# Variants of an antibody Fv against an intein N-terminal splicing region

The target was an intein N-terminal splicing region from Cytophagales.

Target sequence: MIRYIFSALLLLLASSTYAQNIQELEKRNGFKDIELGSMADSVKGSKVKKEFKEKDLYPAKLYTVEHPDYEKIGEVRVKEIELKSYKDLIYEIKVLTDKDPRLMKALESLFGKADYDMKNQLYFWKSDRIILKFKATGKNFLELEYSSPVVRNMMKDDKEQKVDDIANDL

Starting Fv, with VH and VL each numbered sequentially: VH: QVQLVQSGAEVKKPGASVKVSCKASGYSFLPHFMHWVRQAPGQGLEWMGRIIVFSGHTKYAPRLQDRVTMTRDTSTSTVYMELSSLRSEDTAVYYCARERGHTLDYWGQGTTVTVSS VL: DVVMTQSPLSLPVTLGQPASISCKSSQSLVFSEDETLLNWFQQRPGQSPRRLIYWADNRASGVPDRFSGSGSGTDFTLKISRVEAEDVGVYYCMQSIQLPWTFGQGTRLEIK

The predicted pose of the binder on its target:
């Protein structure tokens, strides 16, 4: 009886530890103090670069970010930060860095081992609230992309209003 | 079916606080915002503020910013509005309303708050 | 803040006759090519507000065909083609282009 209780408790702790790594990604919810779902124009050093339509459908804004607090990840140089917003809410954070193998090691130490997407040749961590993607880009750079499934689903749902109304009138 | 069910009527004295709940059902809670709107007796509608459900970030009407707090509990699909330092002019019906696509498509049944000496 | 001005504030109408309510904003409500962020709500006596029109001219689900919205930029109109007894209540416009969101004063529709 007691032996089975301890064994079940150990399995629960192992499962909790692995789920906690995903919880760490959700807790951070972005890059440094830049959070998905927050107001893009409240980010230090953000500047609107252009307005565009995401997938040719959803009005969105692209921002650049320049601020001393975002110039490095430890010793790894940050080359560029871009944000995308919908209804002023950040749904994507892209961070371009110099190539450094220590960056992936750090990400895995925080969030656990990444899954690999063979089709798109990138590594990822995923939950219902946040997706983090990591890939090489060009010859000399690495890219981090944080995206919000919640805000992206909001884009789609907001447009479906007209479709719902048409369906109800039929 | 989308439903917003609010807590019951409240009678308060000046200087007290009130906390009204709004329980959502029949839709995915996280991707929508919740707004609070009040209506004093015989008066029009006054926007009080909004909470972004999935992050908890808020914006409040400037007139109320020092006295209003909005929170949510994602595990119970419930949004809360708390108004402190109540005055007689805070006597009103308080509504929660769901935002979809920059509009308020569903409203709660309203919660009457009466502030009297 | 965006100021919303409704007229008339009181609208007595004979059953079966048309009704028209004006709403003017102090600035443009155009958000995008497809979206002008002007909303109309109906509040029947003793009830919560109910959405009638969103994005200036889109009739909400469950709203009868006799209700229509129109307008551009800053000038908007809610029309009821044939007023019915159930249409008694107060009608509000609301802008949703910037915080704080603001309502018109309301138009009380009554049957003569």
């Amino acid at each position: 009886m007691i032996r089975y209780i301890f064994s079940a408790l150990l399995l629960l702790l192992a499962s909790s530890t692995y789920a906690q790594n995903i919880q760490e990604l959700e807790k951070r919810n972005g890059f440094k103090d830049i959070e998905l779902g927050s107001m893009a124009d409240s980010v230090k050093g953000s500047k609107v670069k252009k307005e565009f339509k995401e997938k040719d459908l959803y009005p969105a804004k692209l921002y650049t970010v320049e601020h001393p607090d975002y110039e490095k990840i430890g010793e790894v140089r940050v080359k560029e930060i871009e944000l995308k917003s919908y209804k002023d809410l950040i749904y994507e954070i892209k961070v371009l860095t110099d190539k450094d193998p220590r960056l992936m090691k750090a990400l895995e130490s925080l969030f656990g081992k990444a899954d690999y997407d063979m089709k798109n040749q990138l590594y990822f961590w995923k939950s219902d609230r946040i997706i983090l993607k990591f890939k090489a880009t060009g010859k000399n750079f690495l890219e981090l992309e944080y995206s919000s499934p919640v805000v992206r689903n909001m884009m789609k749902d907001d447009k479906e209003q007209k479709v719902d109304d048409i369906a109800n009138d039929l | 079916q989308v439903q917003l069910v609010q807590s019951g009527a409240e009678v308060k004295k000046p200087g007290a606080s009130v906390k009204v709940s709004c329980k959502a059902s029949g839709y995915s809670f996280l991707p929508h915002f919740m707004h609070w709107v009040r209506q004093a007796p015989g008066q029009g509608l006054e926007w009080m503020g909004r909470i972004i459900v999935f992050s908890g970030h808020t914006k409040y009407a400037p007139r109320l910013q020092d006295r209003v707090t909005m929170t949510r509990d994602t595990s119970t699909s419930t949004v809360y509005m708390e108004l402190s330092s109540l005055r007689s002019e805070d006597t009103a019906v308080y509504y929660c309303a769901r935002e979809r696509g920059h509009t308020l498509d569903y409203w709660g049944q309203g919660t009457t708050v009466t502030v009297s000496s | 803040d965006v100021v919303m001005t409704q007229s008339p504030l009181s609208l007595p109408v004979t059953l079966g006759q048309p009704a028209s309510i004006s709403c003017k904003s102090s600035q443009s409500l155009v958000f995008s090519e497809d979206e002008t962020l002007l909303n109309w709500f109906q509040q029947r006596p003793g009830q919560s507000p109910r959405r009638l029109i969103y994005w200036a001219d889109n009739r909400a689900s469950g709203v009868p065909d006799r209700f229509s919205g129109s307008g551009s930029g800053t000038d908007f109109t809610l029309k009821i083609s044939r007023v019915e007894a159930e249409d008694v209540g107060v009608y509000y416009c609301m802008q949703s282009i910037q915080l704080p969101w603001t309502f018109g004063q309301g138009t009380r529709l009554e049957i003569k």

All structures and binding outcomes were computed predictions, and none was measured experimentally.

## Round 1: VH P31I

VH P31, in CDR-H1, only grazed target V150 and M154. Within this binding loop, P31I was predicted to favor binding. The isoleucine packed against target M154 and D157, probably because its longer side chain reached the helix more fully. This variant became the template, the best design so far and the base for further changes.

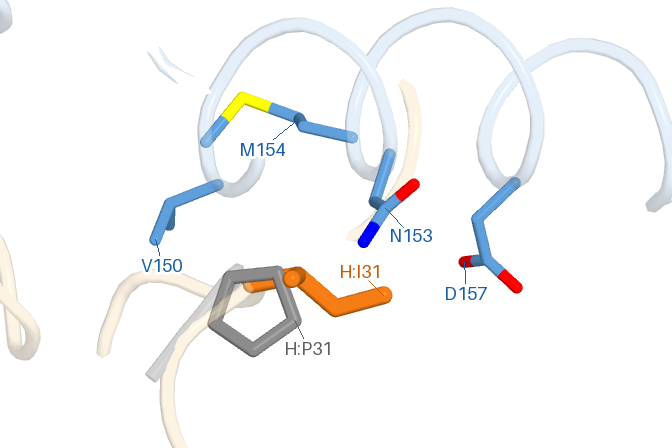
VH P31I, old side chain in gray and new in orange, with target V150, N153, M154 and D157 in blue. These views use one predicted model apiece and draw its polar contacts as dashes; the text follows the consensus of the predictions, so the two can differ.

## Round 2: VH F54L

VH F54, in CDR-H2, lay against target G37, L89, V150, V151 and M154 and made a backbone hydrogen bond to target R129. Swapping in F54L gave a stronger predicted binder, which became the template. Leucine kept only target V150, while VH H57 gained target M39. A less bulky side chain may have let the loop settle better.

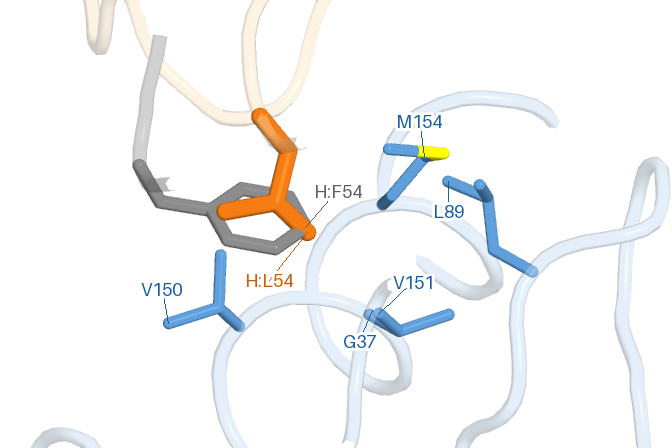
VH F54L with target G37, L89, V150, V151 and M154.

## Round 3: VH I31Y+H57I+G101D

VH I31 contacted target V150, N153, M154 and D157, VH H57 met target M39, and the VH G101 backbone hydrogen-bonded to target D158. The prediction was that I31Y+H57I+G101D weakened binding greatly, so the template stayed. No reliable pose emerged. Crowding by tyrosine or repulsion between aspartate and target D158 was plausible, but no change was isolated.

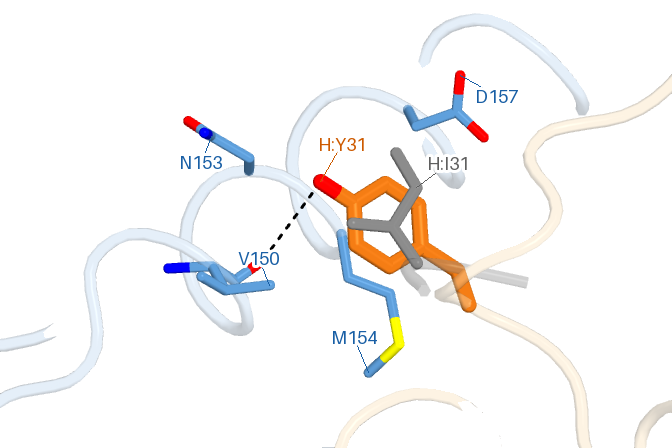
VH I31Y with target V150, N153, M154 and D157.

## Round 4: VH H57N + VL Y54H+S61Y

VH H57 rested on target M39 and VL S61 on target D165. Framework residue VL Y54 touched target Q161 and hydrogen-bonded to target D165. With all three changes in place, modelled engagement was worse than the template's. VH N57 kept its contact, VL Y61 met target N168 and VL R59 paired with target D169, but VL H54 scarcely reached its partners. Losing the tyrosine's hydrogen bond was one possible cause.

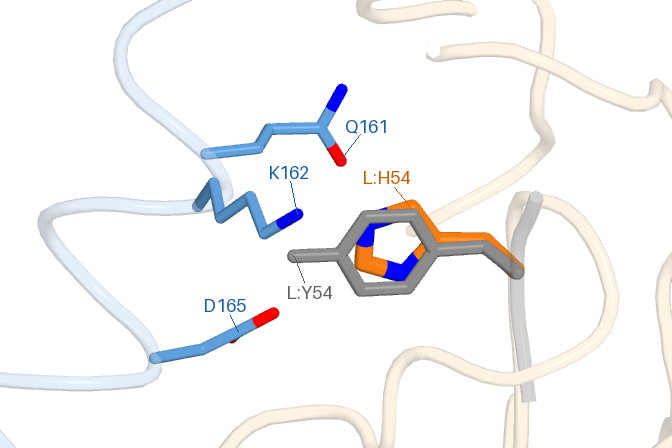
VL Y54H with target Q161, K162 and D165.

## Round 5: VH L54V

VH L54 sat against target V150. At this interface position, L54V was computed to disfavor binding and was dropped. Valine still touched target V150, so the contacts did not explain the loss, though its shorter, branched shape may have fitted less well.

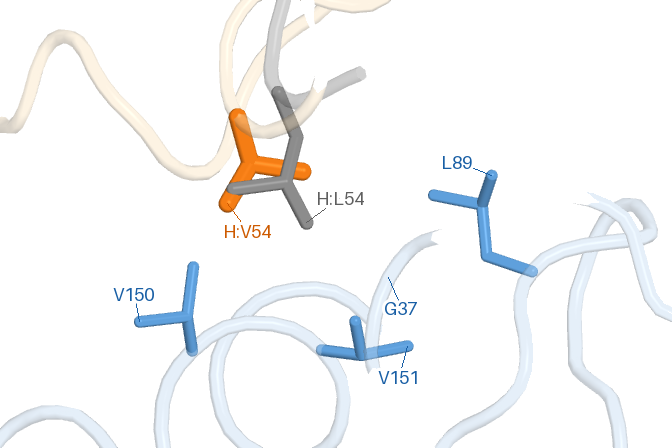
VH L54V with target G37, L89, V150 and V151.

## Round 6: VH F33V

VH F33, in CDR-H1, nestled among target K87, L89 and M154. Swapping in F33V left a weaker predicted binder than the template. Valine held no stable contact and was probably too small to span this largely nonpolar patch.

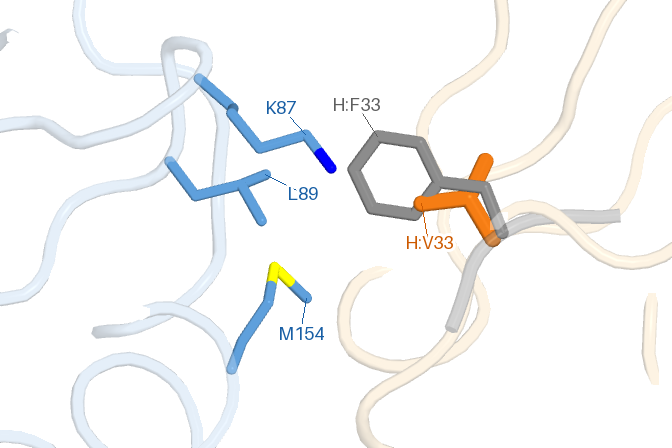
VH F33V with target K87, L89 and M154.

## Round 7: VH R100K

VH R100, in CDR-H3, formed salt bridges with target D157 and D164 and hydrogen-bonded to the D157 backbone. It also lay along target Q161, bonding to it through its own backbone. R100K was predicted to weaken binding and was not kept. Lysine preserved both bridges but lost the bond to the target backbone, suggesting that arginine's extra hydrogen-bond donors mattered.

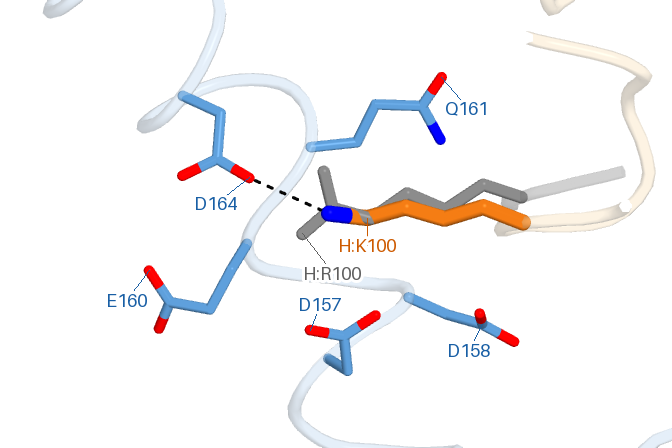
VH R100K with target D157, Q161 and D164.

## Round 8: VH R100M

The template's VH R100 linked target D157, Q161 and D164. With R100M in place, predicted engagement fell far below the template's. The complex could not be placed reliably, but an uncharged side chain would presumably have forfeited both salt bridges.

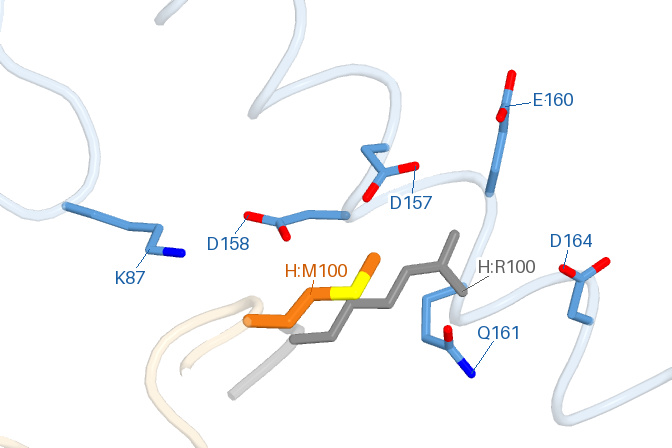
VH R100M with target K87, D157, Q161 and D164.

## Round 9: VL R59K

VL R59, in CDR-L2, only brushed target D165. R59K had a neutral influence on computed binding, and the template stood. Lysine made only glancing contact with target D165 and D169, so this charge-preserving change likely had little to disturb.

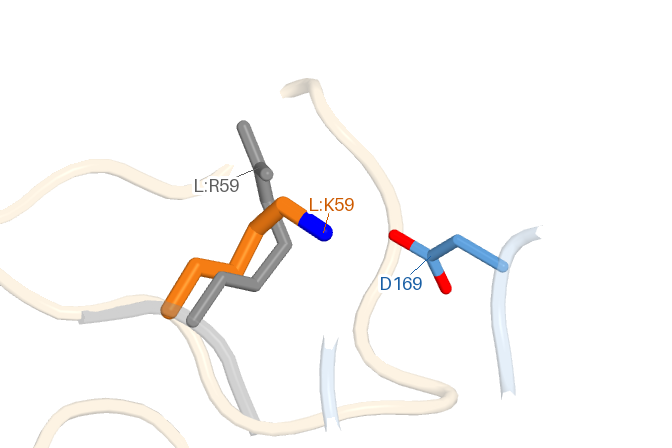
VL R59K with target D169.

## Round 10: VH S55N + VL E35G+A60D

VH S55 skimmed target G37 and L89, VL E35 formed a salt bridge with target K159, and VL A60 grazed target D165. Swapping in all three changes produced a far stronger predicted binder, the new template.

VH N55 hydrogen-bonded to the backbone of target G37, whereas VL G35 had no lasting contact and VL D60 sat near the like-charged target D165. Elsewhere, VH H102 gained a hydrogen bond to target Y86, VL S32 met target P59 and VL D34 paired with target K53. VH R100 lost its backbone bond to target Q161, and VL W55 left target K162. The asparagine's bond or a more flexible CDR-L1 may have helped, but their contributions could not be separated.

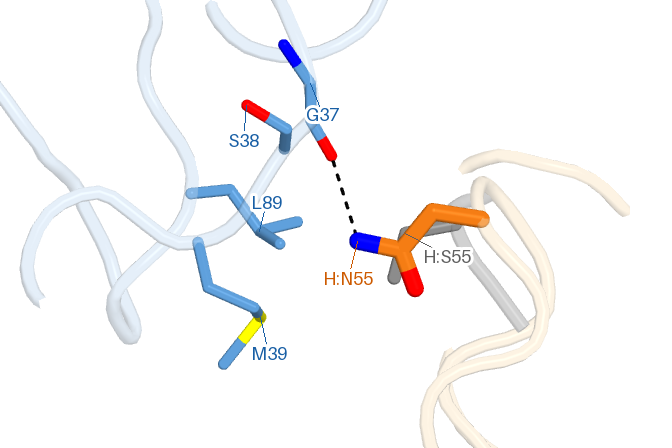
VH S55N with target G37, S38, M39 and L89.

## Round 11: VH E99G

VH E99, in CDR-H3, formed a salt bridge with target K87. The prediction was that E99G weakened binding sharply, and it was dropped. No dependable pose resulted. Glycine probably cost the charge pair and may also have loosened the loop.

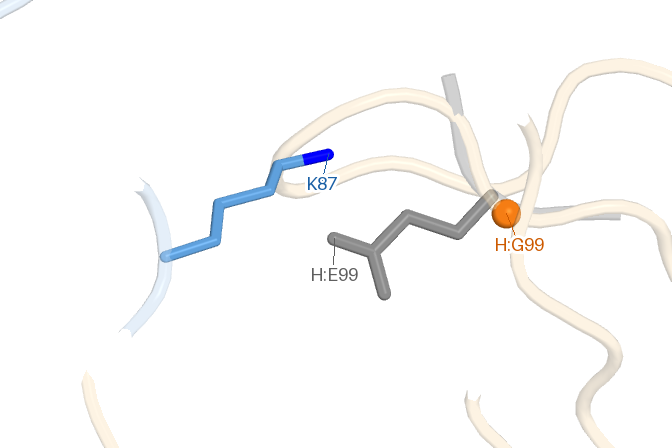
VH E99G laid onto the earlier design's pose, with target K87.

## Round 12: VH N55R

VH N55, in CDR-H2, hydrogen-bonded to the backbone of target G37. With N55R in place, modelled engagement was far worse than the template's. Arginine touched target G37, paired with target E35 and hydrogen-bonded to target S38. However, VH I52 lost target M39, VH H102 lost target Y86 and VL S32 lost target P59. Accommodating the long side chain may have shifted the whole Fv.

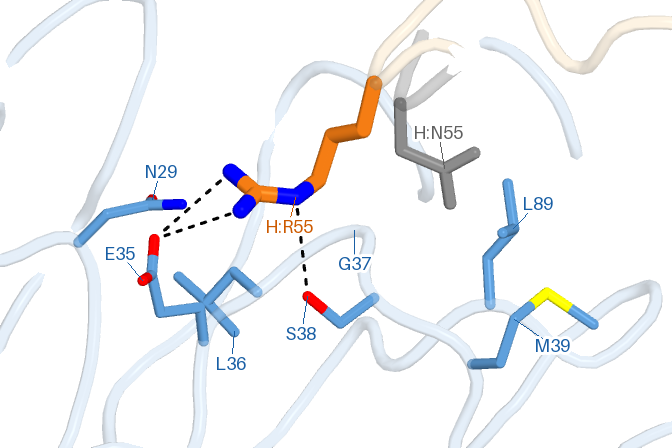
VH N55R with target E35, G37, S38 and M39.

## Round 13: VL W55F

VL W55, in CDR-L2, leaned on target Y58. At this contact, W55F was neutral for predicted binding, leaving the template unchanged. Phenylalanine still met target Y58, now joined by VL F31, so the larger ring appeared dispensable.

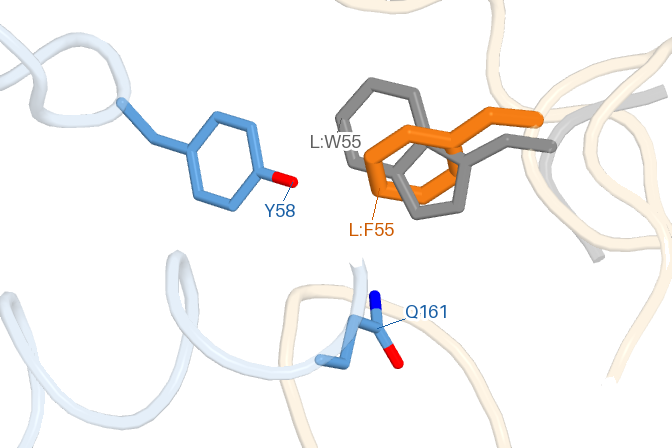
VL W55F with target Y58 and Q161.

## Round 14: VL W55L+N58D+R59K

VL W55 contacted target Y58, while VL N58 and R59 just reached target K162 and D165, respectively. Swapping in W55L+N58D+R59K gave a design expected to bind much like the template, which was retained. VL L55 and K59 made only marginal contacts, VL D58 formed a salt bridge with target K162, and VL F31 met target Y58. The VH G101 backbone bonded to target K87, while VH H102 lost target Y86. Gains and losses may have cancelled.

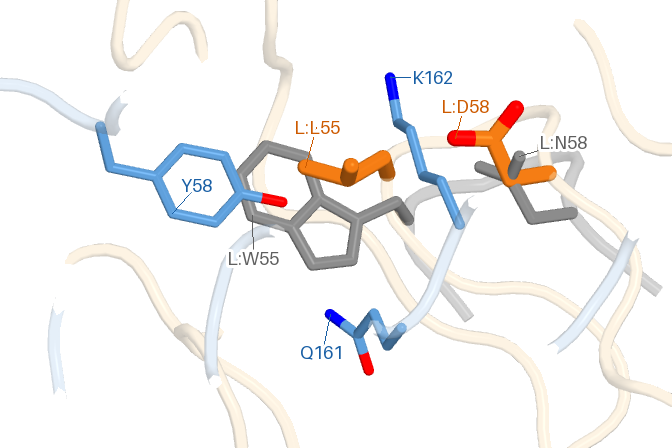
VL W55L+N58D with target Y58, Q161 and K162.

## Round 15: VH H32N

VH H32, in CDR-H1, hydrogen-bonded to target D157. H32N was computed to weaken binding greatly and was set aside. Asparagine hardly reached that aspartate, probably being too short. VL W55 regained target K162, but several VL contacts with target Y58 and P59 disappeared, suggesting a wider shift.

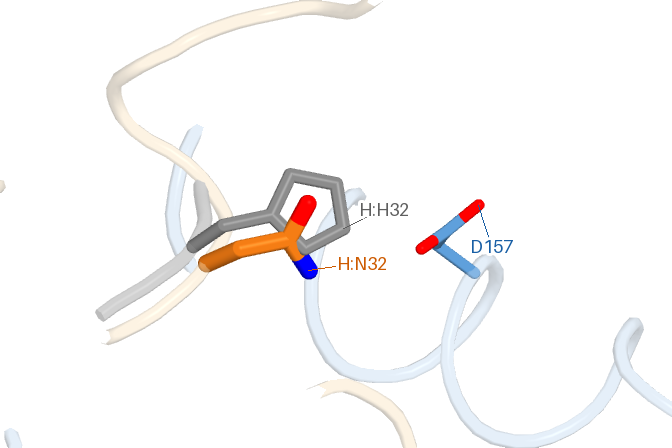
VH H32N with target D157.

## Round 16: VH R100H

VH R100 bridged target D157 and D164, bonded to the D157 backbone and lay against target Q161. With R100H in place, predicted engagement was far poorer than the template's. Histidine hydrogen-bonded to target D157 and Q161 and kept the backbone bond, but formed neither salt bridge, likely because it is shorter and mostly uncharged.

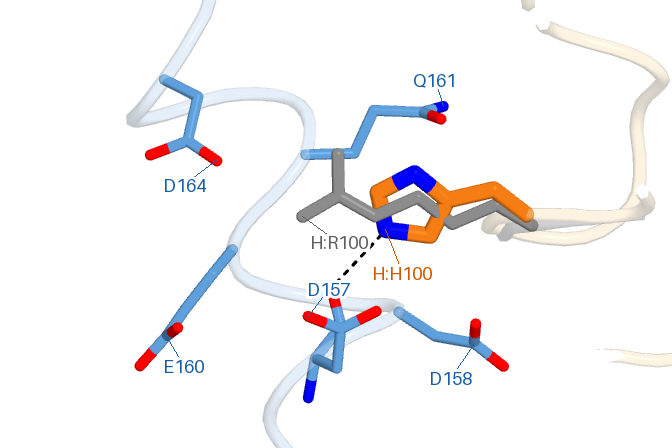
VH R100H with target D157, D158, Q161 and D164.

## Round 17: VL W55M

VL W55 rested against target Y58. Within this binding loop, W55M had a neutral predicted influence and was not carried forward. Methionine kept the contact and VL F31 joined it, suggesting that an aromatic ring was unnecessary at VL 55.

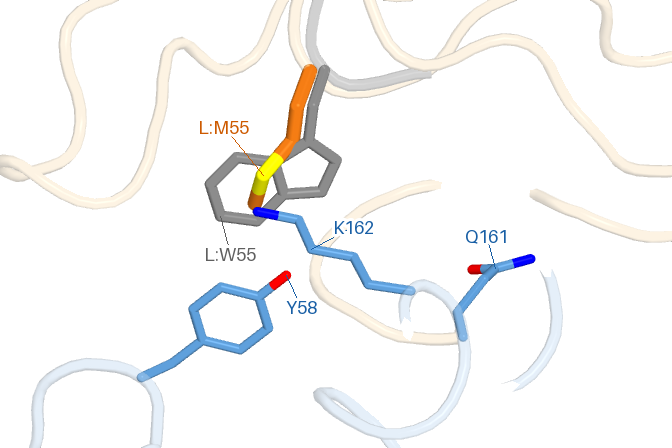
VL W55M with target Y58, Q161 and K162.

## The final design

The best design came from round 10 and carried VH P31I+F54L+S55N and VL E35G+A60D. It was predicted to bind far better than the start, with a confidently modelled interface.

Final sequence: VH: QVQLVQSGAEVKKPGASVKVSCKASGYSFLIHFMHWVRQAPGQGLEWMGRIIVLNGHTKYAPRLQDRVTMTRDTSTSTVYMELSSLRSEDTAVYYCARERGHTLDYWGQGTTVTVSS VL: DVVMTQSPLSLPVTLGQPASISCKSSQSLVFSEDGTLLNWFQQRPGQSPRRLIYWADNRDSGVPDRFSGSGSGTDFTLKISRVEAEDVGVYYCMQSIQLPWTFGQGTRLEIK

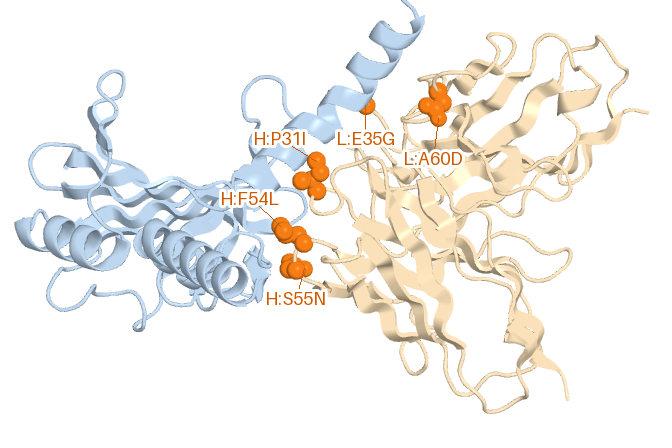
The final complex, target in pale blue and binder in pale orange, with side chains that differ from the start as orange spheres.

## What this target wants from a binder

The predictions favored complementary charges in CDR-H3: arginine at VH 100 for target D157 and D164, and glutamate at VH 99 for target K87. In CDR-H1, they favored histidine at VH 32 to bond with target D157, flanked by isoleucine at VH 31 and phenylalanine at VH 33 to cover the surface around target M154. In CDR-H2, leucine at VH 54 outranked both larger and smaller residues, and a compact asparagine at VH 55 reached the target backbone.

VL 55 tolerated other hydrophobic side chains, while support for tyrosine at VL 54 came only from a combined change. The predictions argued against neutralizing the CDR-H3 charges, using even lysine at VH 100, shrinking VH 32 or 33, or placing arginine at VH 55, where a new salt bridge came with lost contacts across the interface.